The target was anthranilate phosphoribosyltransferase protein from Nitrososphaerota, possibly a single domain of it.

Target sequence: MTDAYVMLNCELGAEAEIVEKLKELEQVVDVFETIGTHDMLVKLQAENFEKIREIVSWNIQKLDKVRSTATLIKKDN

Starting binder sequence: DRVLDTLEDIIKIHMEQAEEEDEETVDMIKDLLLLYAKENGKDIEEIREIFERIYNSSGSYRSFLSRMLKLVRKLMEEQ

Predicted starting complex, target first:
């Protein structure tokens, strides 16, 4: 299993909608609605690095009103 | 506290994996620390000032991460 953290920004007012859609994903372990530079931080857990990148590219970055993302992936032992 | 647990994990990942300072990770740490303050009724501006003091007074990225980890662990003990 591989853990990752995705920071994202979204259009103003879209936060709740995006949180709901993210929580539909099996691999989303938690969502933190942050204050500061980004609107939220998403904790992911998936089989491997390739699966994490697929989720970010197709399930998160493609969400309507998501403006930008940045991903930290925890390297497996 | 799930926010503090996440902060500790992110800091440890970077202490183990990072070759150089990563602005996005610094932003992750700051944003989560501010969220911790909000959720626990702490003075957000005071916490922001503590973050800025540690960041600006650290002589290296690893020193910054080490001092932030100590802060996070101290906050965990106060839970």
């Amino acid at each position: 299993m591989t853990d990752a953290y995705v920071m994202l920004n979204c259009e103003l007012g879209a936060e709740a909608e995006i949180v709901e859609k993210l929580k539909e994903l099996e691999q989303v372990v938690d969502v933190f609605e942050t204050i500061g530079t980004h609107d939220m931080l998403v904790k992911l857990q998936a089989e491997n690095f390739e699966k994490i990148r697929e989720i970010v590219s197709w399930n998160i970055q493609k969400l309507d009103k998501v403006r930008s993302t940045a991903t930290l992936i925890k390297k497996d032992n | 506290d799930r926010v503090l647990d996440t902060l500790e994990d992110i800091i440890k990942i970077h202490m183990e994996q990072a070759e150089e300072e990563d602005e996005e990770t610094v932003d992750m740490i700051k944003d989560l620390l501010l969220l911790y303050a909000k959720e626990n009724g702490k003075d957000i501006e005071e916490i922001r000032e503590i973050f800025e003091r540690i960041y600006n007074s650290s002589g290296s990225y690893r020193s910054f991460l080490s001092r932030m980890l100590k802060l996070v662990r101290k906050l965990m003990e106060e839970q």

Structures and outcomes were computed rather than measured, with each change in binding reflecting how a model rated that variant's interface.

Met28Gln+Glu49Gln in the starting binder was predicted to impair binding severely. Met28, on helix 2, had rested against the target's Met7, Leu41 and Leu72, and glutamine lost the contact with Leu72. Binder position 49, on helix 3, stayed clear of the target. A polar amide in a hydrophobic patch was the likelier cause, although neither swap was tested alone.

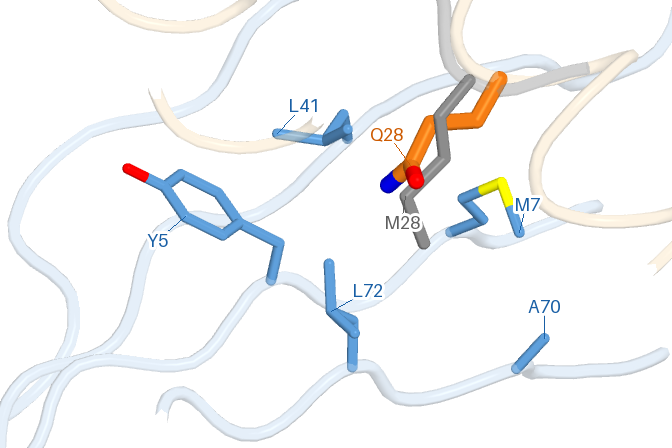
Met28Gln, with the old side chain in gray, the new one in orange and target residues, including Met7, Leu41 and Leu72, in blue. Dashes in these pictures mark polar contacts in a single prediction; the discussion ignores those that don't recur across predictions.

Glu24Arg+Leu35Phe came out far behind the starting design in the prediction. On helix 2, Glu24 had touched the target's Ala70, and Leu35 its Phe32. The model could not place this variant reliably, so there were no new contacts to show whether the charge reversal, the bulkier ring or both were responsible.

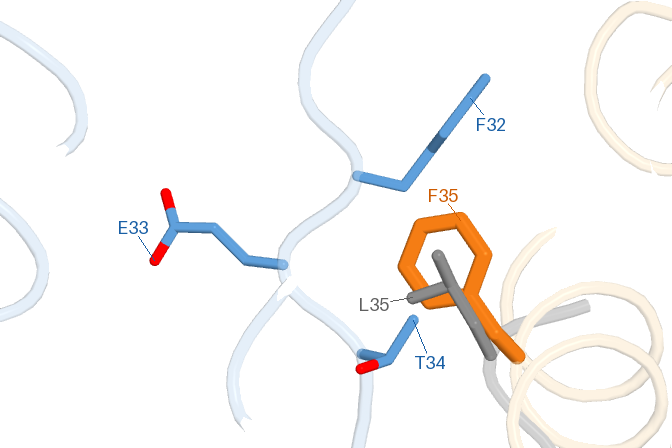
Leu35Phe beside the target's Phe32, Glu33 and Thr34.

Glu24Gln+Leu34Gln left predicted binding about the same. Gln24 still touched the target's Ala70, while Gln34, also on helix 2, kept leucine's contact with target Ile35 and added a hydrogen bond to its backbone. Binder Leu32 lost contact with target Phe32. With no net benefit, the starting design remained the current lead.

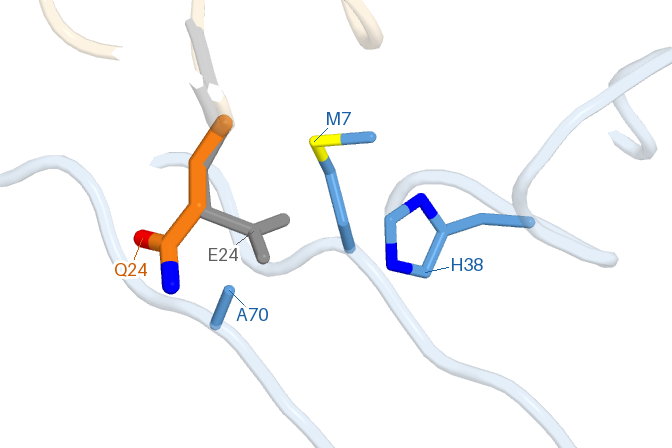
Glu24Gln near the target's Met7, His38 and Ala70.

Gln17Asp was much less likely to bind, by the model. Gln17, on helix 1, had lain against the target's Lys75 and hydrogen-bonded to the backbone of Ile73 and Lys75. Aspartate exchanged these contacts for a salt bridge with Lys75. Unlike an amide, a carboxylate cannot donate hydrogen bonds, and the charge pair was apparently a poor substitute for a hold on the backbone.

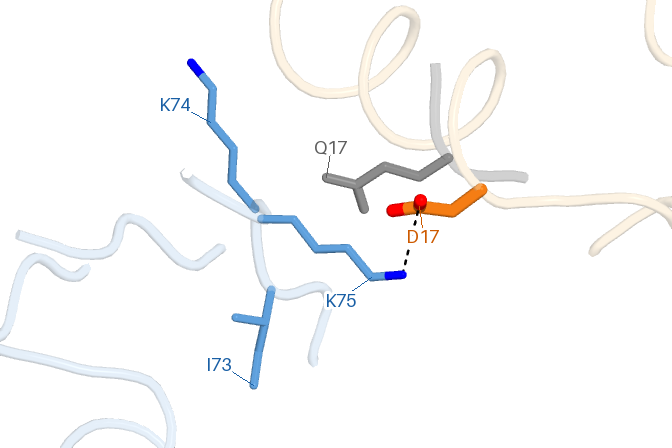
Gln17Asp with the target's Ile73, Lys74 and Lys75.

Thr25Tyr was predicted to boost binding and became the current lead. Threonine at this helix 2 position had made no lasting contact, whereas tyrosine reached the target's Thr71 and Leu72 and hydrogen-bonded to the Thr71 backbone. The longer side chain probably suited this strand because it offered both a ring for packing and a hydroxyl for an available backbone group.

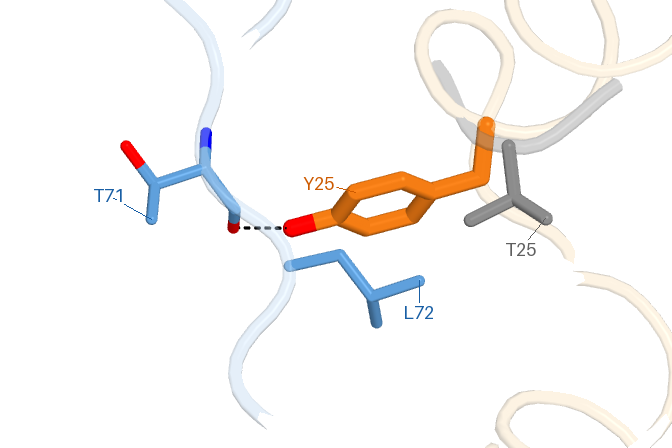
Thr25Tyr next to the target's Thr71 and Leu72.

Glu24Asp+Asp31Asn was superior by the score, and both helix 2 swaps were carried forward. Asp24 stayed against the target's Ala70 but lost glutamate's hydrogen bond to His38. Asn31 also gave up bonding to target His38, kept its bond to the Thr37 backbone, and gained a bond to the Thr37 side chain and contact with Ile35. A neutral amide may have fitted this target loop better, but its effect was not isolated.

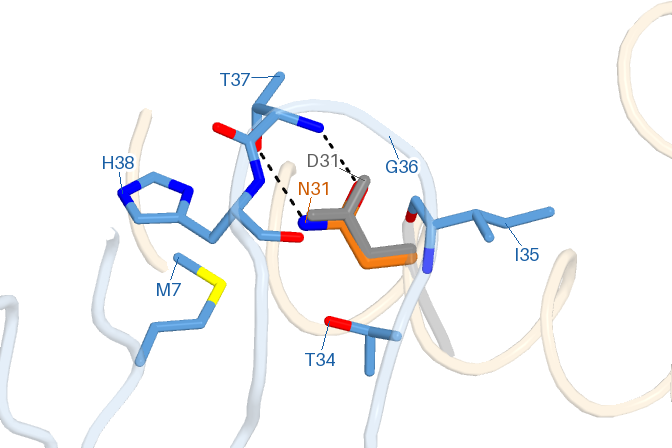
Asp31Asn beside the target loop from Thr34 to His38.

Ile13Val was predicted to diminish binding and was not kept. Ile13, on helix 1, had sat against the target's Tyr5, Leu72 and Lys74. Valine, smaller by a carbon, no longer reached Tyr5, and binder Asp9 also stopped packing against that ring. Thinner coverage of Tyr5 may have been the cost in this particular background.

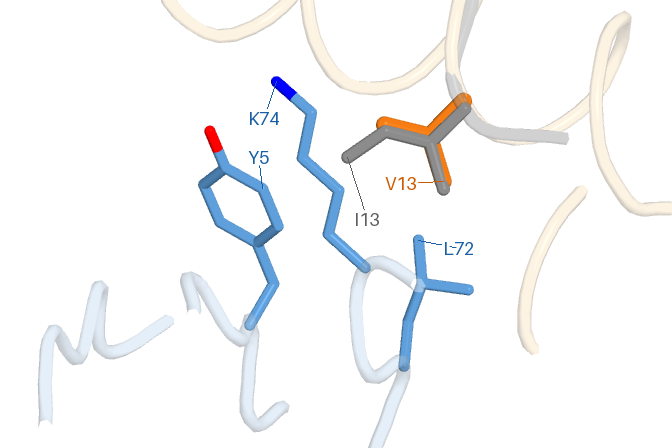
Ile13Val among the target's Tyr5, Leu72 and Lys74.

Asn31Leu fell far behind the current lead in the prediction. Leucine touched the target's Met7, Thr34, Gly36 and His38, but could not reproduce asparagine's hydrogen bonds to Thr37. Binder Asp27 and Leu34 also lost their contacts with this loop. New packing elsewhere did not compensate, which suggested that the loop needed a polar partner at binder position 31.

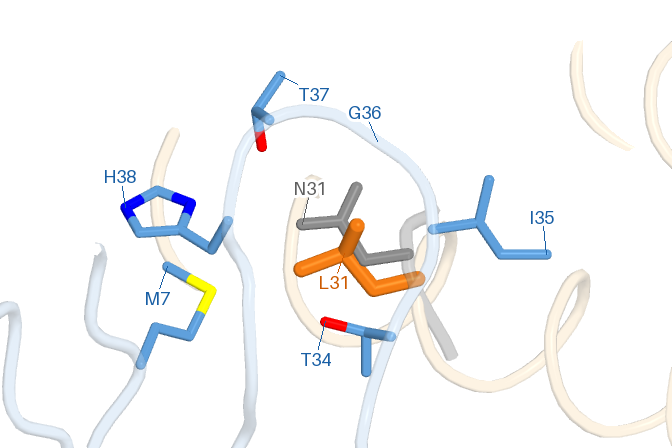
Asn31Leu with the target's Met7 and the loop from Thr34 to His38.

Gln17Asn+Leu34Gln was about level by the score and was not adopted. Asn17 preserved the hydrogen bonds to the backbone of target Ile73 and Lys75, and Gln34 again bonded to that of target Ile35. Since asparagine is close to aspartate in size, the earlier loss with Gln17Asp probably arose from replacing the amide with a charge, rather than from shortening the side chain.

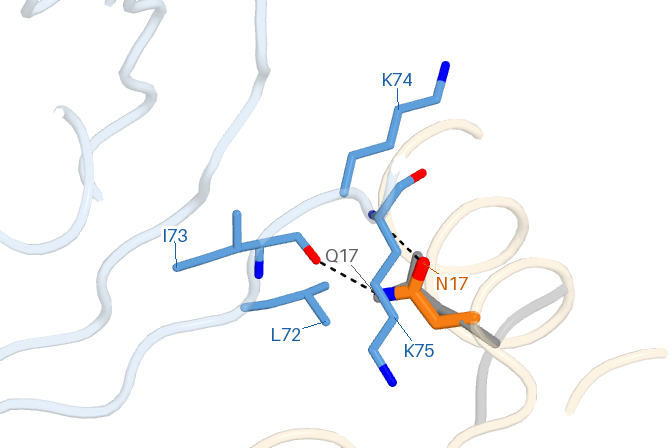
Gln17Asn alongside target residues Leu72 to Lys75.

Leu35Arg was predicted to diminish binding sharply. Arginine kept leucine's contact with the target's Phe32 and added a hydrogen bond to the Glu33 backbone. Other contacts shifted, however: binder Ile10 left target Leu72, and Gln17 lost its bond to target Lys75. Accommodating a long, charged side chain here may have disturbed the seating of both helices.

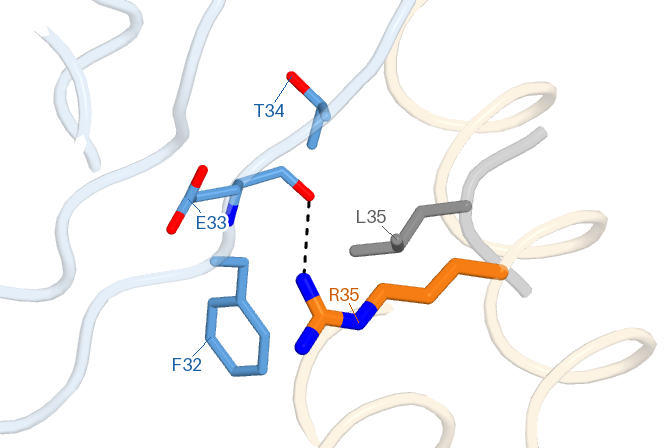
Leu35Arg near the target's Phe32, Glu33 and Thr34.

Ile13Leu was markedly inferior by the score. Leucine retained the target's Tyr5 and Lys74 but lost Leu72, and packing also lapsed between binder Asp9 and target Tyr5, and between binder Ile44 and target Ile35. Because leucine and isoleucine are isomers of similar hydrophobicity, the position of the branch was the probable explanation.

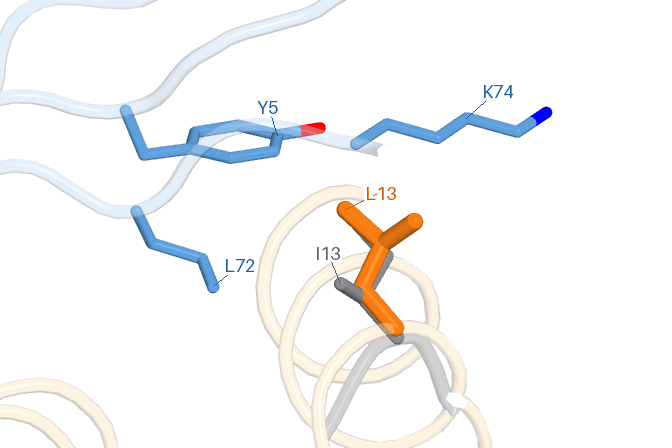
Ile13Leu with the target's Tyr5, Leu72 and Lys74.

Asp9Glu came out ahead in the prediction and joined the current lead. Asp9, on helix 1, had packed against and hydrogen-bonded to the target's Tyr5, but lay near the like-charged target Asp3. Glutamate gave up the packing, kept the hydrogen bond and formed a salt bridge with target Lys43. Its extra methylene apparently moved the negative charge from a repulsive neighbor to an attractive one.

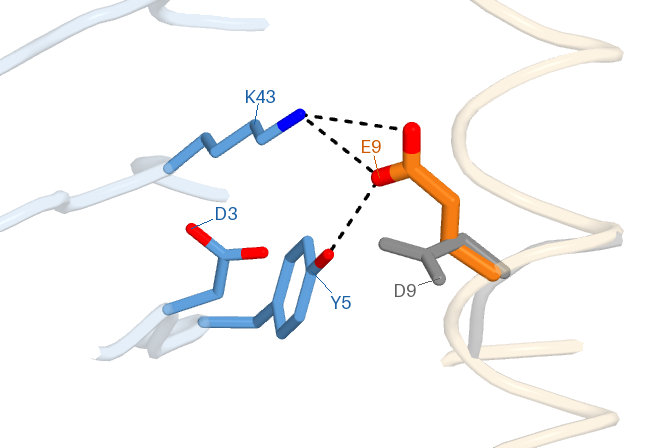
Asp9Glu among the target's Asp3, Tyr5 and Lys43.

His14Leu+Ser66Lys was predicted to improve binding, and both swaps were retained. His14, on helix 1, had only grazed the target's Leu72, whereas leucine settled against it, and binder Tyr25 regained packing against target Thr71. Binder position 66, on helix 4, had no stable contact before or after. Better hydrophobic coverage of Leu72 was a plausible reason, though a contribution from Lys66 could not be excluded.

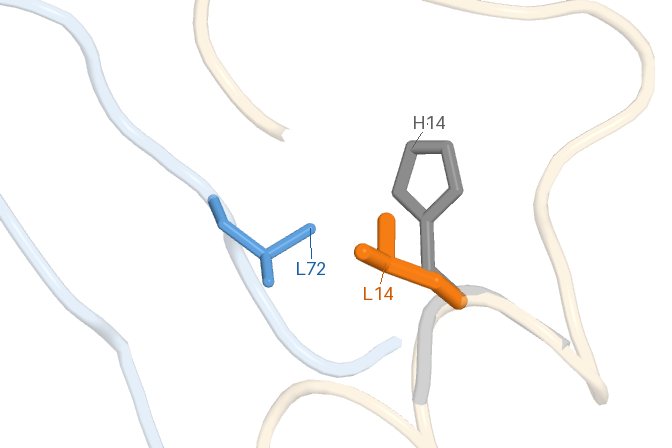
His14Leu beside the target's Leu72.

Ile13Val+Ser63Glu made little difference to predicted binding, so the current lead stood. Valine again lost the target's Tyr5, and binder position 63, on helix 4, remained outside the interface. Binder Ile10 lost target Leu72, while binder Leu32 gained target Leu41. The contacts did not clearly explain why valine was now tolerated, although the recently acquired Glu9 and Leu14 may have cushioned it.

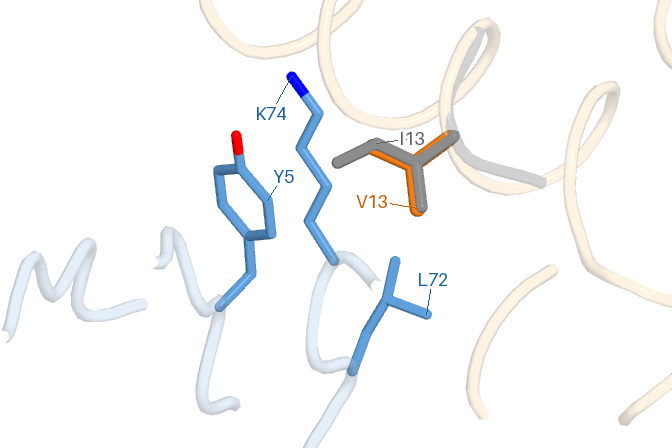
Ile13Val near the target's Tyr5, Leu72 and Lys74.

Ile13Val+Asp43Ser was about as likely to bind as the current lead, by the model, and was set aside. Binder position 43 lay in a loop and engaged the target with neither side chain. Valine kept target Leu72 and Lys74 without reaching Tyr5. The same result with a different partner swap suggested that the tolerance came from the shared background.

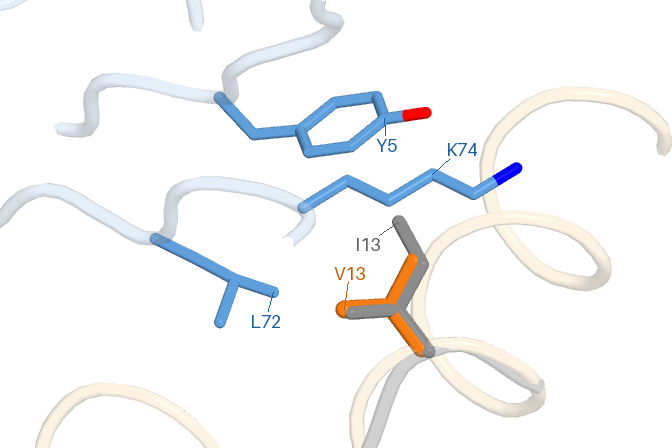
Ile13Val shown with target residues Tyr5, Leu72 and Lys74.

Val3Thr+Ile13Val came out roughly even in the prediction and was not carried forward. Val3, near the start of helix 1, had rested on the target's Phe32, which threonine only brushed. Val13 behaved as before, while binder Leu32 and Leu35 picked up target Leu41 and Thr34, respectively. Close packing at binder position 3 thus appeared dispensable in this setting.

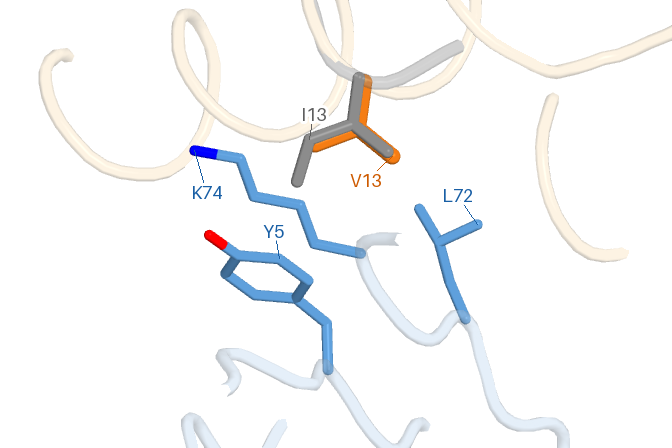
Ile13Val beside the target's Tyr5, Leu72 and Lys74.

Glu9Trp+Ile44Arg was predicted to impair binding greatly. Tryptophan spread across the target's Asp3, Tyr5, Leu72 and Lys74, but forfeited the Tyr5 hydrogen bond and the Lys43 salt bridge. On helix 3, Arg44 lost isoleucine's contact with target Ile35. Binder Ile13 and Tyr25 also lost packing against target Tyr5 and Thr71, respectively. The large ring may have crowded its neighbors, but either swap could have contributed.

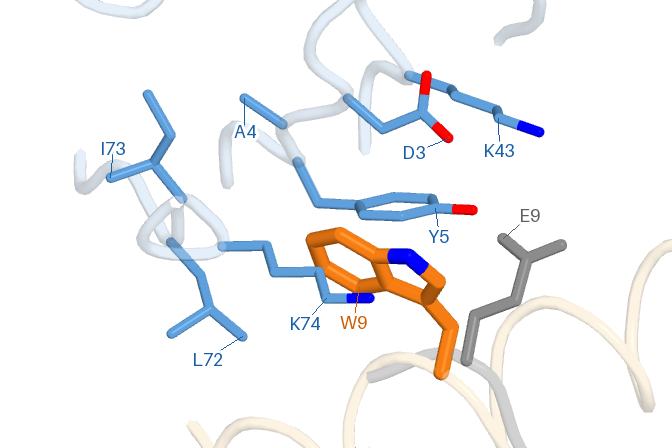
Glu9Trp with target residues including Asp3, Tyr5, Lys43, Leu72 and Lys74.

Thr6Gln+Ile10Thr, both on helix 1, was inferior to the current lead by the score. Gln6 kept the target's Tyr5 and Phe32 and added Leu41. Thr10, however, lost isoleucine's contact with Tyr5 and scarcely reached Leu72, and binder Tyr25 let go of target Thr71. A smaller, more polar residue over this hydrophobic surface was a likely liability, though the swaps were not separated.

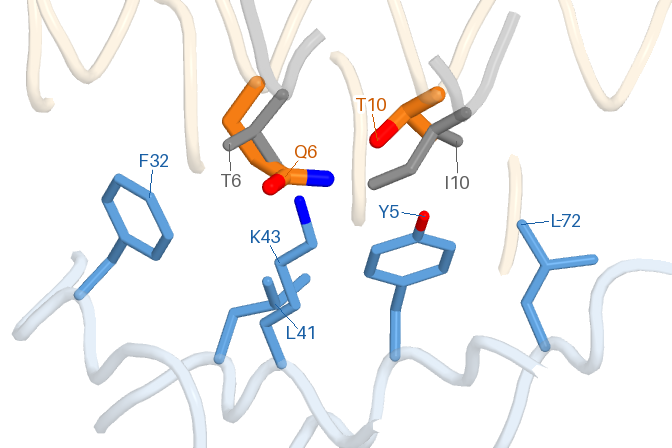
Thr6Gln+Ile10Thr with target residues including Tyr5, Phe32, Leu41 and Leu72.

Leu34Met had no appreciable effect on predicted binding and was not kept. Methionine lay against the target's Ile35 just as leucine had. Together with the glutamine variants, this suggested that binder position 34 accepted various side chains long enough to reach that residue.

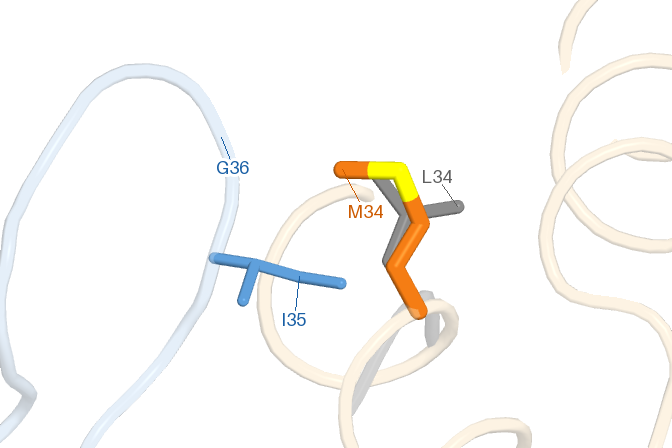
Leu34Met next to the target's Ile35 and Gly36.

The best design overall carried Asp9Glu+His14Leu+Glu24Asp+Thr25Tyr+Asp31Asn+Ser66Lys. It came out far ahead of the starting design in the prediction, and its interface was modelled with confidence.

Final binder sequence: DRVLDTLEEIIKILMEQAEEEDEDYVDMIKNLLLLYAKENGKDIEEIREIFERIYNSSGSYRSFLKRMLKLVRKLMEEQ

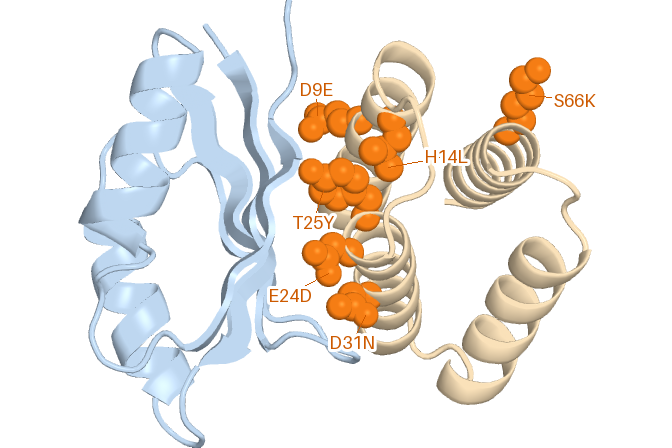
The final complex, with the target in pale blue, the binder in pale orange and side chains that differ from the start as orange spheres.

Overall, the predictions favored a binder whose first two helices covered the target's strands with closely fitting hydrophobic side chains. Binder Ile10, Ile13, Leu14 and Met28 covered the patch formed by target Tyr5, Met7, Leu41 and Leu72, while binder Leu32 and Leu35 met target Phe32. Around this core, the model preferred an amide at position 17 for the backbone of target Ile73 and Lys75, tyrosine at 25 for target Thr71, and asparagine at 31, introduced together with Asp24, for target Thr37. Position 9 did best with an acid long enough to reach target Lys43 and avoid Asp3.

The predictions disfavored replacing the amide at 17 with aspartate, or that at 31 with leucine. They also argued against leucine at 13, arginine at 35 and, on the evidence of paired swaps, polar residues at 10 and 28 or tryptophan at 9. Binder positions 3 and 34 appeared more forgiving, while valine at 13 was tolerated only in the later background. New contacts tended to help predicted binding when they left the hydrophobic core and the hydrogen bonds to target Thr37, Ile73 and Lys75 in place.